Biochemist: The target is a Streptomyces HicB family antitoxin from a type II toxin-antitoxin system: MTIKVSAVVSHESPWWVARCVEAEVSSQGTSEQEALENLKDAVEAYLKAEPILTLDEPPRLEEIEVGS

The starting binder is an antibody Fv, numbered sequentially along each chain: VH: EVQLQQSGTVLARPGTSVKMSCKASGYTFTNYRIHWVKQRPGQGLEWIGSILPKNGKTNYKQKFKGKAKLTAVTSASTAYMEVNSLTNEDSAVYYCTRAFLTAFFDYWGQGTLVTVSA VL: DIQMTQTTSSLSASLGDRVTIGCRASQDISDYLNWYQQKPDGAVRLLIYYADELDSGVPSRFSGSGSGTHFSLTISNLEQEDIGTYFCHQSLKKPRTFGSGTKLEIK

Co-folded model of the target and the binder:
Amino acid sequence: MTIKVSAVVSHESPWWVARCVEAEVSSQGTSEQEALENLKDAVEAYLKAEPILTLDEPPRLEEIEVGS
Amino acid sequence: EVQLQQSGTVLARPGTSVKMSCKASGYTFTNYRIHWVKQRPGQGLEWIGSILPKNGKTNYKQKFKGKAKLTAVTSASTAYMEVNSLTNEDSAVYYCTRAFLTAFFDYWGQGTLVTVSA
Amino acid sequence: DIQMTQTTSSLSASLGDRVTIGCRASQDISDYLNWYQQKPDGAVRLLIYYADELDSGVPSRFSGSGSGTHFSLTISNLEQEDIGTYFCHQSLKKPRTFGSGTKLEIK
Repeated sequence: MTIKVSAVVSHESPWWVARCVEAEVSSQGTSEQEALENLKDAVEAYLKAEPILTLDEPPRLEEIEVGS
Repeated sequence: EVQLQQSGTVLARPGTSVKMSCKASGYTFTNYRIHWVKQRPGQGLEWIGSILPKNGKTNYKQKFKGKAKLTAVTSASTAYMEVNSLTNEDSAVYYCTRAFLTAFFDYWGQGTLVTVSA
Repeated sequence: DIQMTQTTSSLSASLGDRVTIGCRASQDISDYLNWYQQKPDGAVRLLIYYADELDSGVPSRFSGSGSGTHFSLTISNLEQEDIGTYFCHQSLKKPRTFGSGTKLEIK
């Protein structure tokens, strides 16, 4: 059974960082793809130990405007 | 094999409360949320709320806050729902169901029929 | 709340037919749409999750499609055991909501 989780990817030179929102797990790599692959492994390990996500709804990404 | 065994039919008078059970087997009870769903005769399914047995945390549909109370006893692998101040509107079949993470209900109990009459 | 609409309340078809049951969401739910079958005796089982993923043990004649706001469940080669009521369900946001159901009868 395959599940979907959310990842936020950022370039934090010299690393790419990937963060899973639902499990509060992060990984990094020297490329975006490597960071995401490492995150997949970390989330799978997390779910083996704790098969319950901290969120009970998928997260949403929203853009907000802020003044300066 | 995963099973959710629910308690038997309840005949109740208006104004009383009923507490029904959902006994889980075949999996680690504390690892999955239990959801409750109401179905009035000849009608569709209505979500009531959920409980995470590990810590007892609950979520309710607004109309059921204060009307339904969800609990779990981990040593007995059993979830409970109590419905108070019964009226004819509460006559229904009530299902418990297991949620895989947050996405879908993969196993269902057989349902508990509650009939409220004077 | 997200409303789920199944406009067809009942459907009559013959053995071997291909039937399609529709479901619409009042707002975009991506693919967080699931299908359940309720047998005449009241038993409920999961058929499809994430709009198009077949649950283990469900016959391959069942399939799901759709994304966003429009979804469908298709049953090919209809069999007698397919009699029952089919519900769609959104699992994107609380409160979790179901369609009103489509009752399938064999004529």

What is the site like?

Structural biologist: It is mostly loop: target Met1 to Ser6 and Glu50 to Pro59, plus Glu22 in a helix. All structures and binding changes here are computed predictions, not laboratory measurements.

Biochemist: Each mutant builds on the best design so far, the reference. Take heavy-chain Asn31→Ala with light-chain Lys94→Leu. What do the old residues touch?

Structural biologist: The starting design has no reliable pose, so its contacts are unknown. This mutant ranks about the same and is not kept. Heavy-chain Ala31 lies against target Pro51 and Ile52, while light-chain Leu94 forms a backbone hydrogen bond to target Glu57.

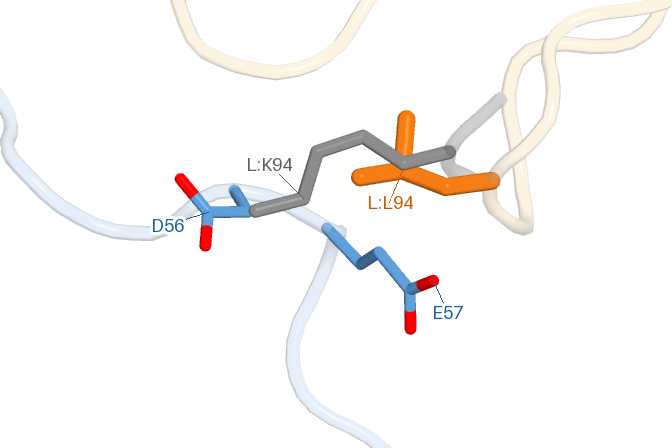
Light-chain Lys94→Leu near target Asp56 and Glu57, with the old side chain gray, the new one orange and target residues blue. The close-ups each come from a single predicted structure, whose polar contacts are dashed; the discussion ignores those that don't recur across predictions.

Biochemist: What about heavy-chain Thr102→Lys with light-chain Leu92→Met and Lys94→His?

Structural biologist: Computed binding goes down. No dependable pose emerges to explain why.

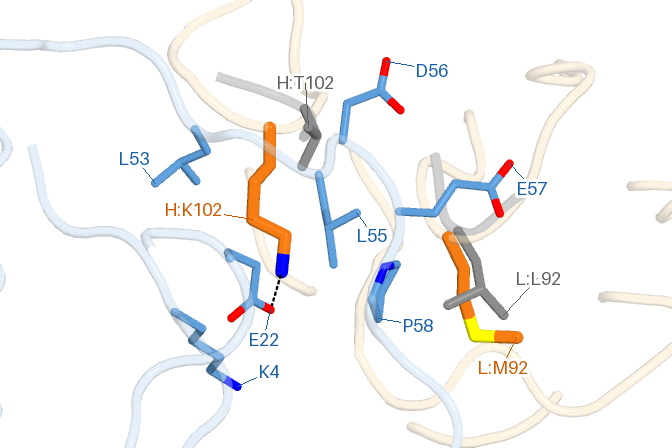
Heavy-chain Thr102→Lys and light-chain Leu92→Met, with target Glu22 and Leu55 to Pro58.

Biochemist: And exchanging aromatics, heavy-chain Phe100→Tyr and light-chain Tyr32→Trp?

Structural biologist: The ranking hardly moves, and the antibody's placement remains uncertain.

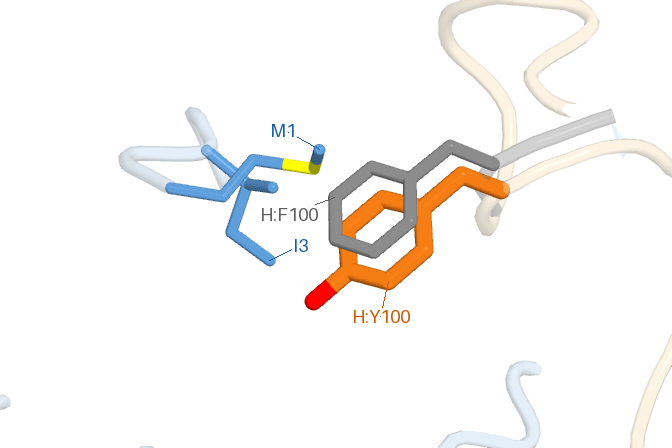
Heavy-chain Phe100→Tyr beside target Met1 and Ile3.

Biochemist: Suppose the light chain takes Tyr32→Val and Lys93→His.

Structural biologist: That mutant is less likely to bind, by the model. Without a trustworthy pose, neither replacement can be tied to a lost contact.

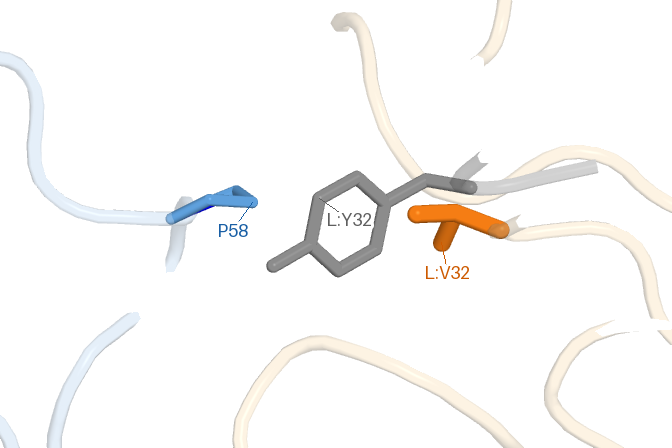
Light-chain Tyr32→Val near target Pro58.

Biochemist: How do heavy-chain Lys54→Tyr and light-chain Lys94→Tyr fare?

Structural biologist: They leave computed binding about level. Heavy-chain Tyr54 meets target Ile52, and light-chain Tyr94 rests on target Asp56 with a backbone hydrogen bond to Glu57. Plausible contacts alone do not guarantee a gain.

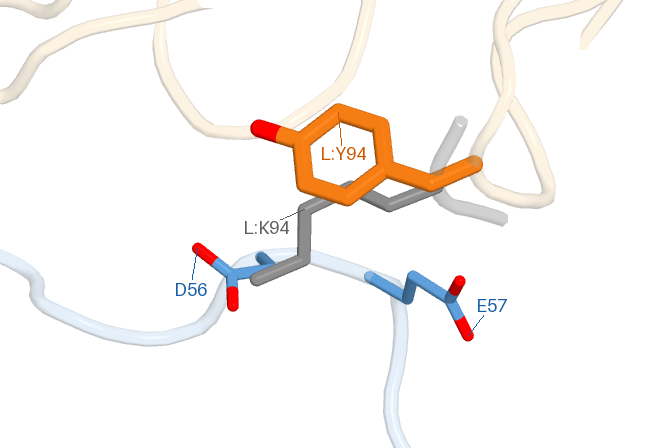
Light-chain Lys94→Tyr beside target Asp56 and Glu57.

Biochemist: What happens with heavy-chain Leu101→Trp plus light-chain Asp31→Leu and Tyr50→Leu?

Structural biologist: There is no appreciable change in rank, and these hydrophobic replacements yield no settled pose.

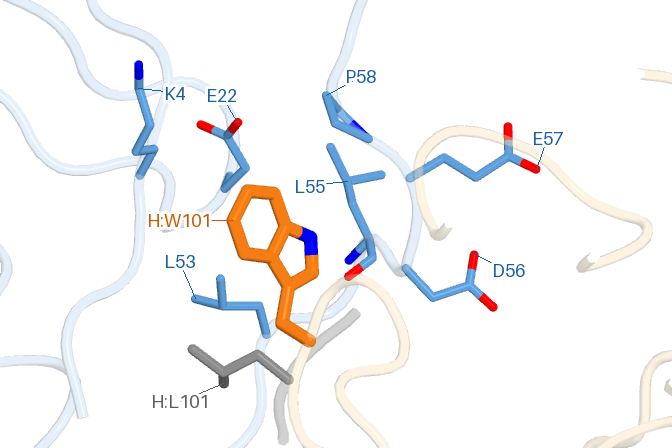
Heavy-chain Leu101→Trp, with target residues including Glu22, Leu53 and Leu55.

Biochemist: And heavy-chain Leu101→Phe and Thr102→Glu with light-chain Lys94→Tyr?

Structural biologist: It roughly ties with the reference. Heavy-chain Phe101 nestles among target Ile3, Leu47 and Pro51 to Leu53, and light-chain Tyr94 repeats its earlier contacts. Heavy-chain Glu102, however, sits close to target Asp56, so repulsion between the acids may offset the packing.

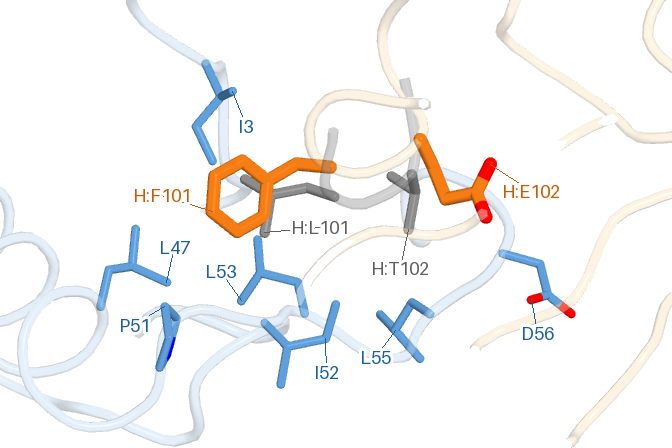
Heavy-chain Leu101→Phe and Thr102→Glu, with target residues including Ile3, Leu53 and Asp56.

Biochemist: Consider Asn31→Thr, Leu52→Glu and Phe100→Tyr, all in the heavy chain.

Structural biologist: Predicted binding is essentially unchanged. Tyr100 lies against target Met1 and Ile3, but Thr31 only grazes target Pro51 and Ile52, and heavy-chain Glu52 finds no consistent partner.

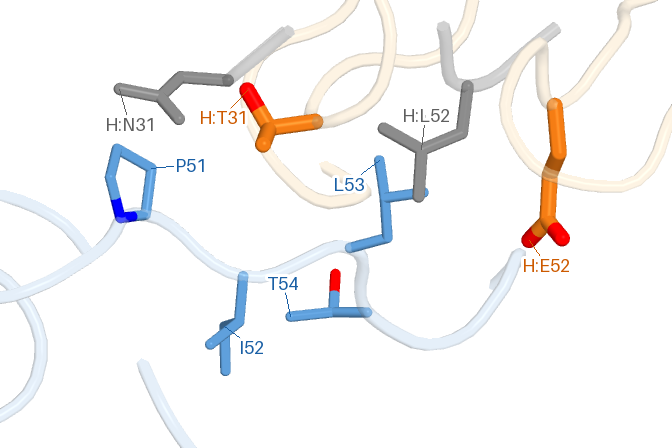
Heavy-chain Asn31→Thr and Leu52→Glu, with target Pro51 to Thr54.

Biochemist: What of heavy-chain Leu52→Trp and Thr102→Ser with light-chain Asp55→Leu?

Structural biologist: It ranks worse, with a pose too uncertain to suggest a cause. The starting design is still the reference.

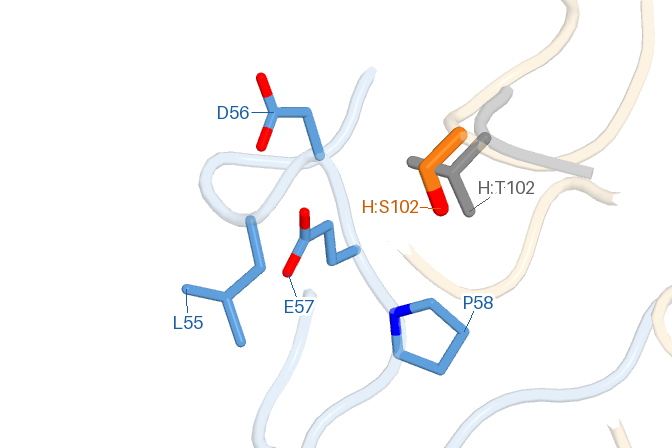
Heavy-chain Thr102→Ser near target Leu55 to Pro58.

Biochemist: How about heavy-chain Arg33→Lys in CDR-H1 and Thr102→Tyr in CDR-H3?

Structural biologist: This mutant is predicted to bind more tightly and becomes the reference. Lys33 forms a salt bridge with target Asp56, and Tyr102 lies along target Leu55 to Pro58. A broad ring on the loop and a complementary charge nearby probably anchor the antibody, though their contributions cannot be separated.

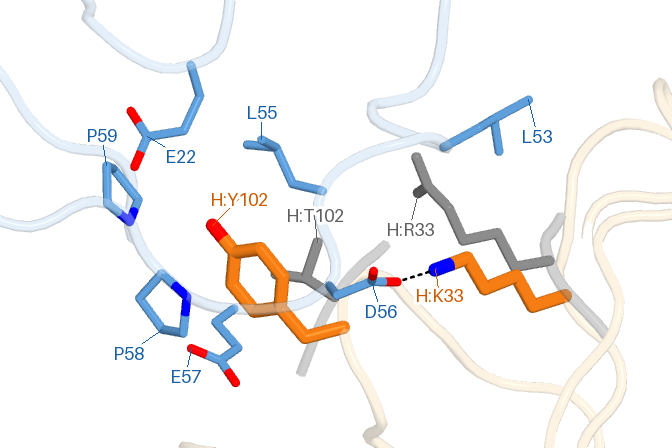
Heavy-chain Thr102→Tyr and Arg33→Lys, with target Glu22 and Leu55 to Pro59.

Biochemist: From there, what do heavy-chain Phe100→Leu and light-chain Tyr50→His do?

Structural biologist: Phe100 covers target Met1 and Ile3, while Tyr50 contacts target Ile3 and Lys4 and hydrogen-bonds to the Lys4 backbone. With both replaced, computed binding goes down and the pose becomes unreliable. The pair may loosen the hold on the target's N-terminus, but neither can be blamed alone.

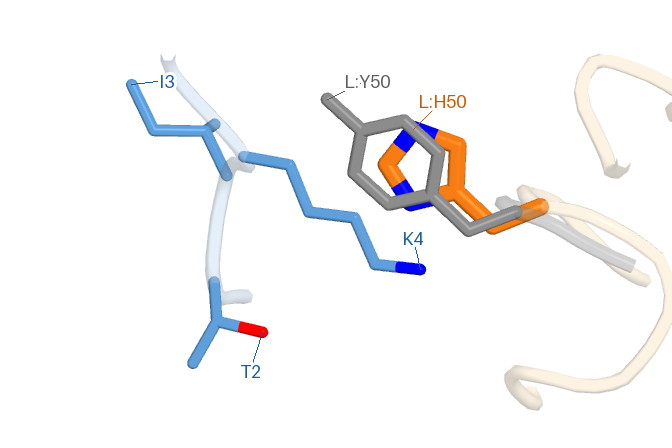
Light-chain Tyr50→His beside target Thr2, Ile3 and Lys4.

Biochemist: And heavy-chain Leu101→Arg with light-chain Asp31→Gln?

Structural biologist: Leu101 touches target Ile3, and Asp31 makes a salt bridge with target Lys4. The mutant is predicted to bind more weakly and has no clear placement. Putting a charge beside a hydrophobic residue while removing a charge pair is a plausible cause.

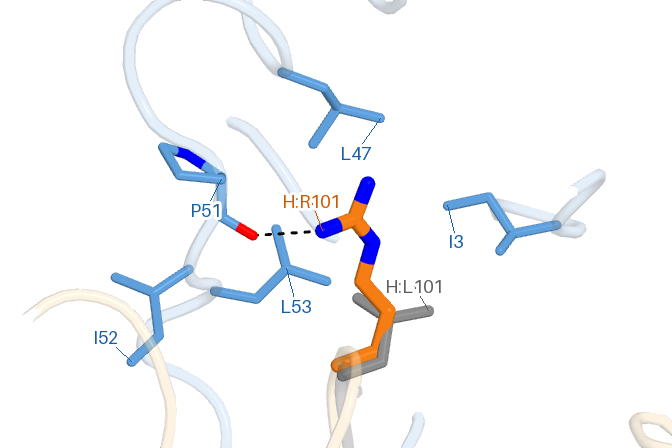
Heavy-chain Leu101→Arg, with target Ile3, Leu47 and Pro51 to Leu53.

Biochemist: What if the heavy chain takes Leu101→Ile and Tyr102→Asp?

Structural biologist: Those positions contact target Ile3 and target Leu55 to Pro58, respectively. The mutant ranks far worse and loses its defined pose. I suspect the aspartate, which removes the ring and brings negative charge toward an acidic loop, although isoleucine's different branching may also matter.

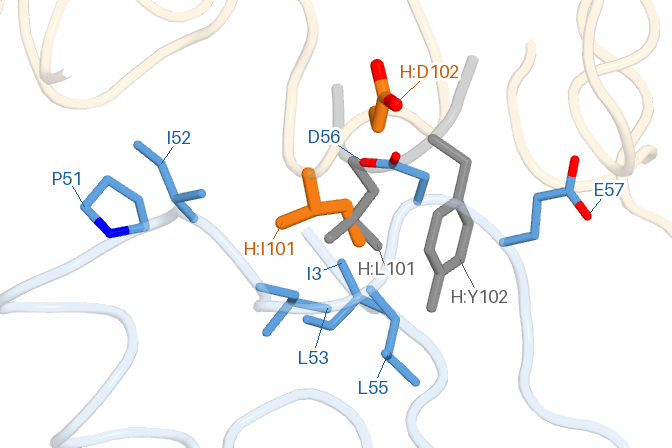
Heavy-chain Tyr102→Asp and Leu101→Ile, with target residues including Ile3, Asp56 and Glu57.

Biochemist: Take heavy-chain Asn31→Ala and Asp106→Asn with light-chain Lys94→Leu.

Structural biologist: Asn31 rests on target Pro51, and Asp106 just brushes target Met1. Lys94 has a salt bridge to target Asp56 and a backbone hydrogen bond to Glu57. Computed binding goes up, and all three replacements enter the reference.

Ala31 retains its contact, Asn106 settles against target Met1, and Leu94 gives up the salt bridge but keeps the packing and backbone bond. Heavy-chain Lys33 gains a hydrogen bond to the target Leu55 backbone. Heavy-chain Leu101 leaves target Ile3 and, along with Tyr102, reaches target Glu22. Ala31 and Leu94 make no difference together in the starting design, so the gain may depend on Asn106 or on an already anchored loop.

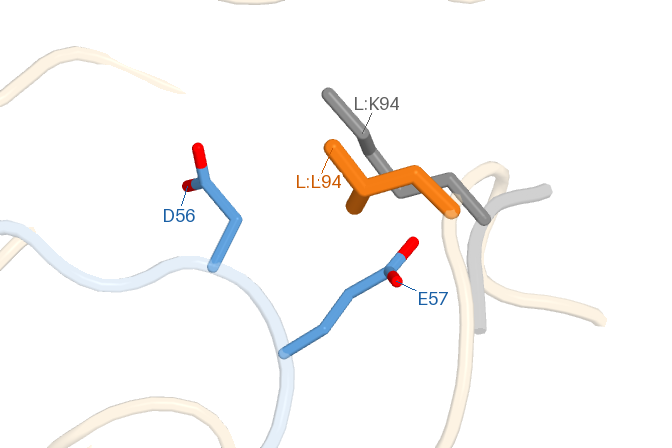
Light-chain Lys94→Leu beside target Asp56 and Glu57.

Biochemist: What comes of heavy-chain Lys54→Gly and Phe100→Leu?

Structural biologist: Lys54 lies on target Ile52, and Phe100 now contacts target Ile3 and Leu47. The mutant is more likely to bind, by the model, and takes over as the reference. Leu100 keeps both partners, Gly54 scarcely reaches target Ile52, and light-chain Tyr49 loses its packing on target Met1 and its bond to the Thr2 backbone. These contacts do not explain the gain. Leucine is evidently tolerated here, which casts suspicion on light-chain His50 in the earlier pairing.

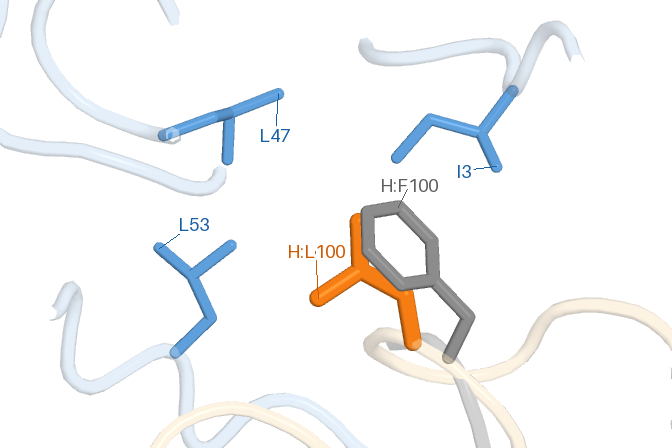
Heavy-chain Phe100→Leu, with target Ile3, Leu47 and Leu53.

Biochemist: And heavy-chain Leu52→Phe with light-chain Leu94→Pro?

Structural biologist: Heavy-chain Leu52 touches target Thr54, while light-chain Leu94 sits on target Asp56 and makes the backbone bond to Glu57. Computed binding goes down sharply. Both new side chains keep those packing partners, but the backbone bond disappears, as do heavy-chain contacts from Thr28 to target Glu50, Leu101 to target Glu22 and Tyr102 to target Asp56. Proline has no backbone NH to donate, a likely cause, though the bulkier phenylalanine could also shift the fit.

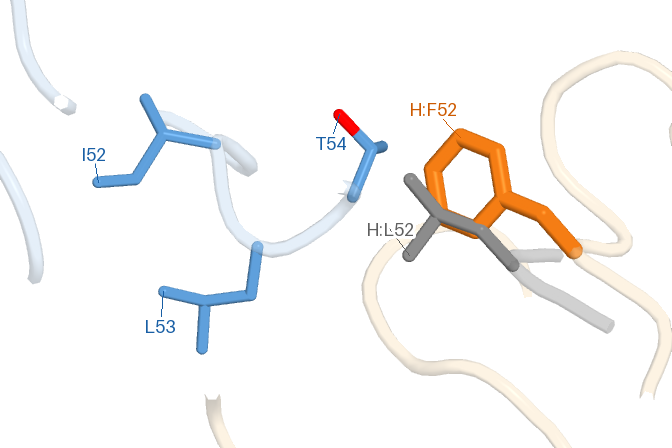
Heavy-chain Leu52→Phe near target Ile52, Leu53 and Thr54.

Biochemist: What about heavy-chain Asn106→Asp, restoring the original residue, with Tyr49→Asn in the light-chain framework?

Structural biologist: Asn106 contacts target Met1, and Tyr49 only skims target Met1 and Thr2. This mutant ranks far better and is kept. Asp106 stays against target Met1, while Asn49 has no lasting target contact. In the heavy chain, Thr28 gains a hydrogen bond to target Glu50, Ala31 moves from target Pro51 to Glu50, and Tyr32 meets target Met1. Light-chain Arg96 loses a bond to the target Asp56 backbone. Removing the ring may let the antibody reseat, and aspartate may suit the target's positively charged N-terminus, but neither effect is isolated.

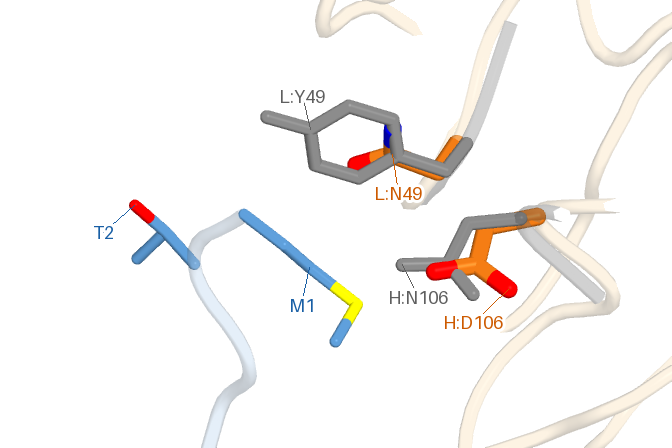
Heavy-chain Asn106→Asp and light-chain Tyr49→Asn, with target Met1 and Thr2.

Biochemist: Which design is best overall?

Structural biologist: That one, which ranks far better than the start and has a confidently predicted interface. It carries heavy-chain Asn31→Ala, Arg33→Lys, Lys54→Gly, Phe100→Leu and Thr102→Tyr, with light-chain Tyr49→Asn and Lys94→Leu: VH: EVQLQQSGTVLARPGTSVKMSCKASGYTFTAYKIHWVKQRPGQGLEWIGSILPGNGKTNYKQKFKGKAKLTAVTSASTAYMEVNSLTNEDSAVYYCTRALLYAFFDYWGQGTLVTVSA VL: DIQMTQTTSSLSASLGDRVTIGCRASQDISDYLNWYQQKPDGAVRLLINYADELDSGVPSRFSGSGSGTHFSLTISNLEQEDIGTYFCHQSLKLPRTFGSGTKLEIK

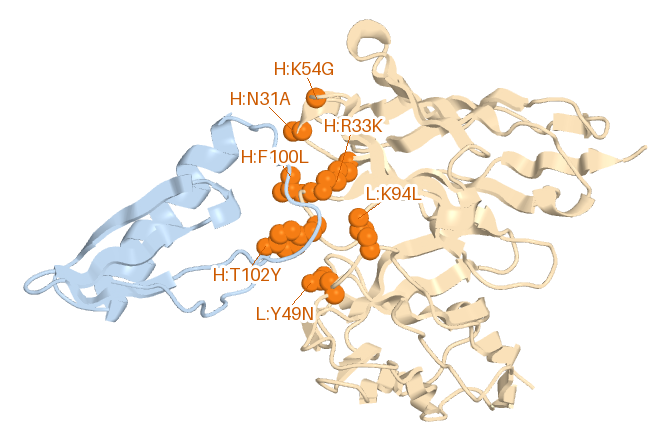
The whole final complex, with the target pale blue, the binder pale orange and side chains that differ from the start as orange spheres.

Biochemist: So what does this target want from a binder?

Structural biologist: The predictions favor holding both target segments at once. On the acidic loop, they favor an aromatic heavy-chain Tyr102, spanning target Leu55 to Pro59 and hydrogen-bonding to Glu22, and a positive heavy-chain Lys33 paired with target Asp56. Light-chain position 94 should be able to make the backbone bond to target Glu57, as leucine does.

At the N-terminus, they favor hydrophobic heavy-chain Leu100, Leu101 and Phe104 around target Ile3, with heavy-chain Tyr32 and Asp106 against target Met1. Light-chain Asp31 supplies a negative charge for target Lys4, and light-chain Tyr50 a hydrogen bond to its backbone. Small heavy-chain Thr28 and Ala31 meet target Glu50.

The warnings are tentative because every mutant combines replacements, but the predictions favor avoiding charged or small residues at heavy-chain 102, arginine at heavy-chain 101, proline at light-chain 94, and loss of the light-chain partners of target Lys4.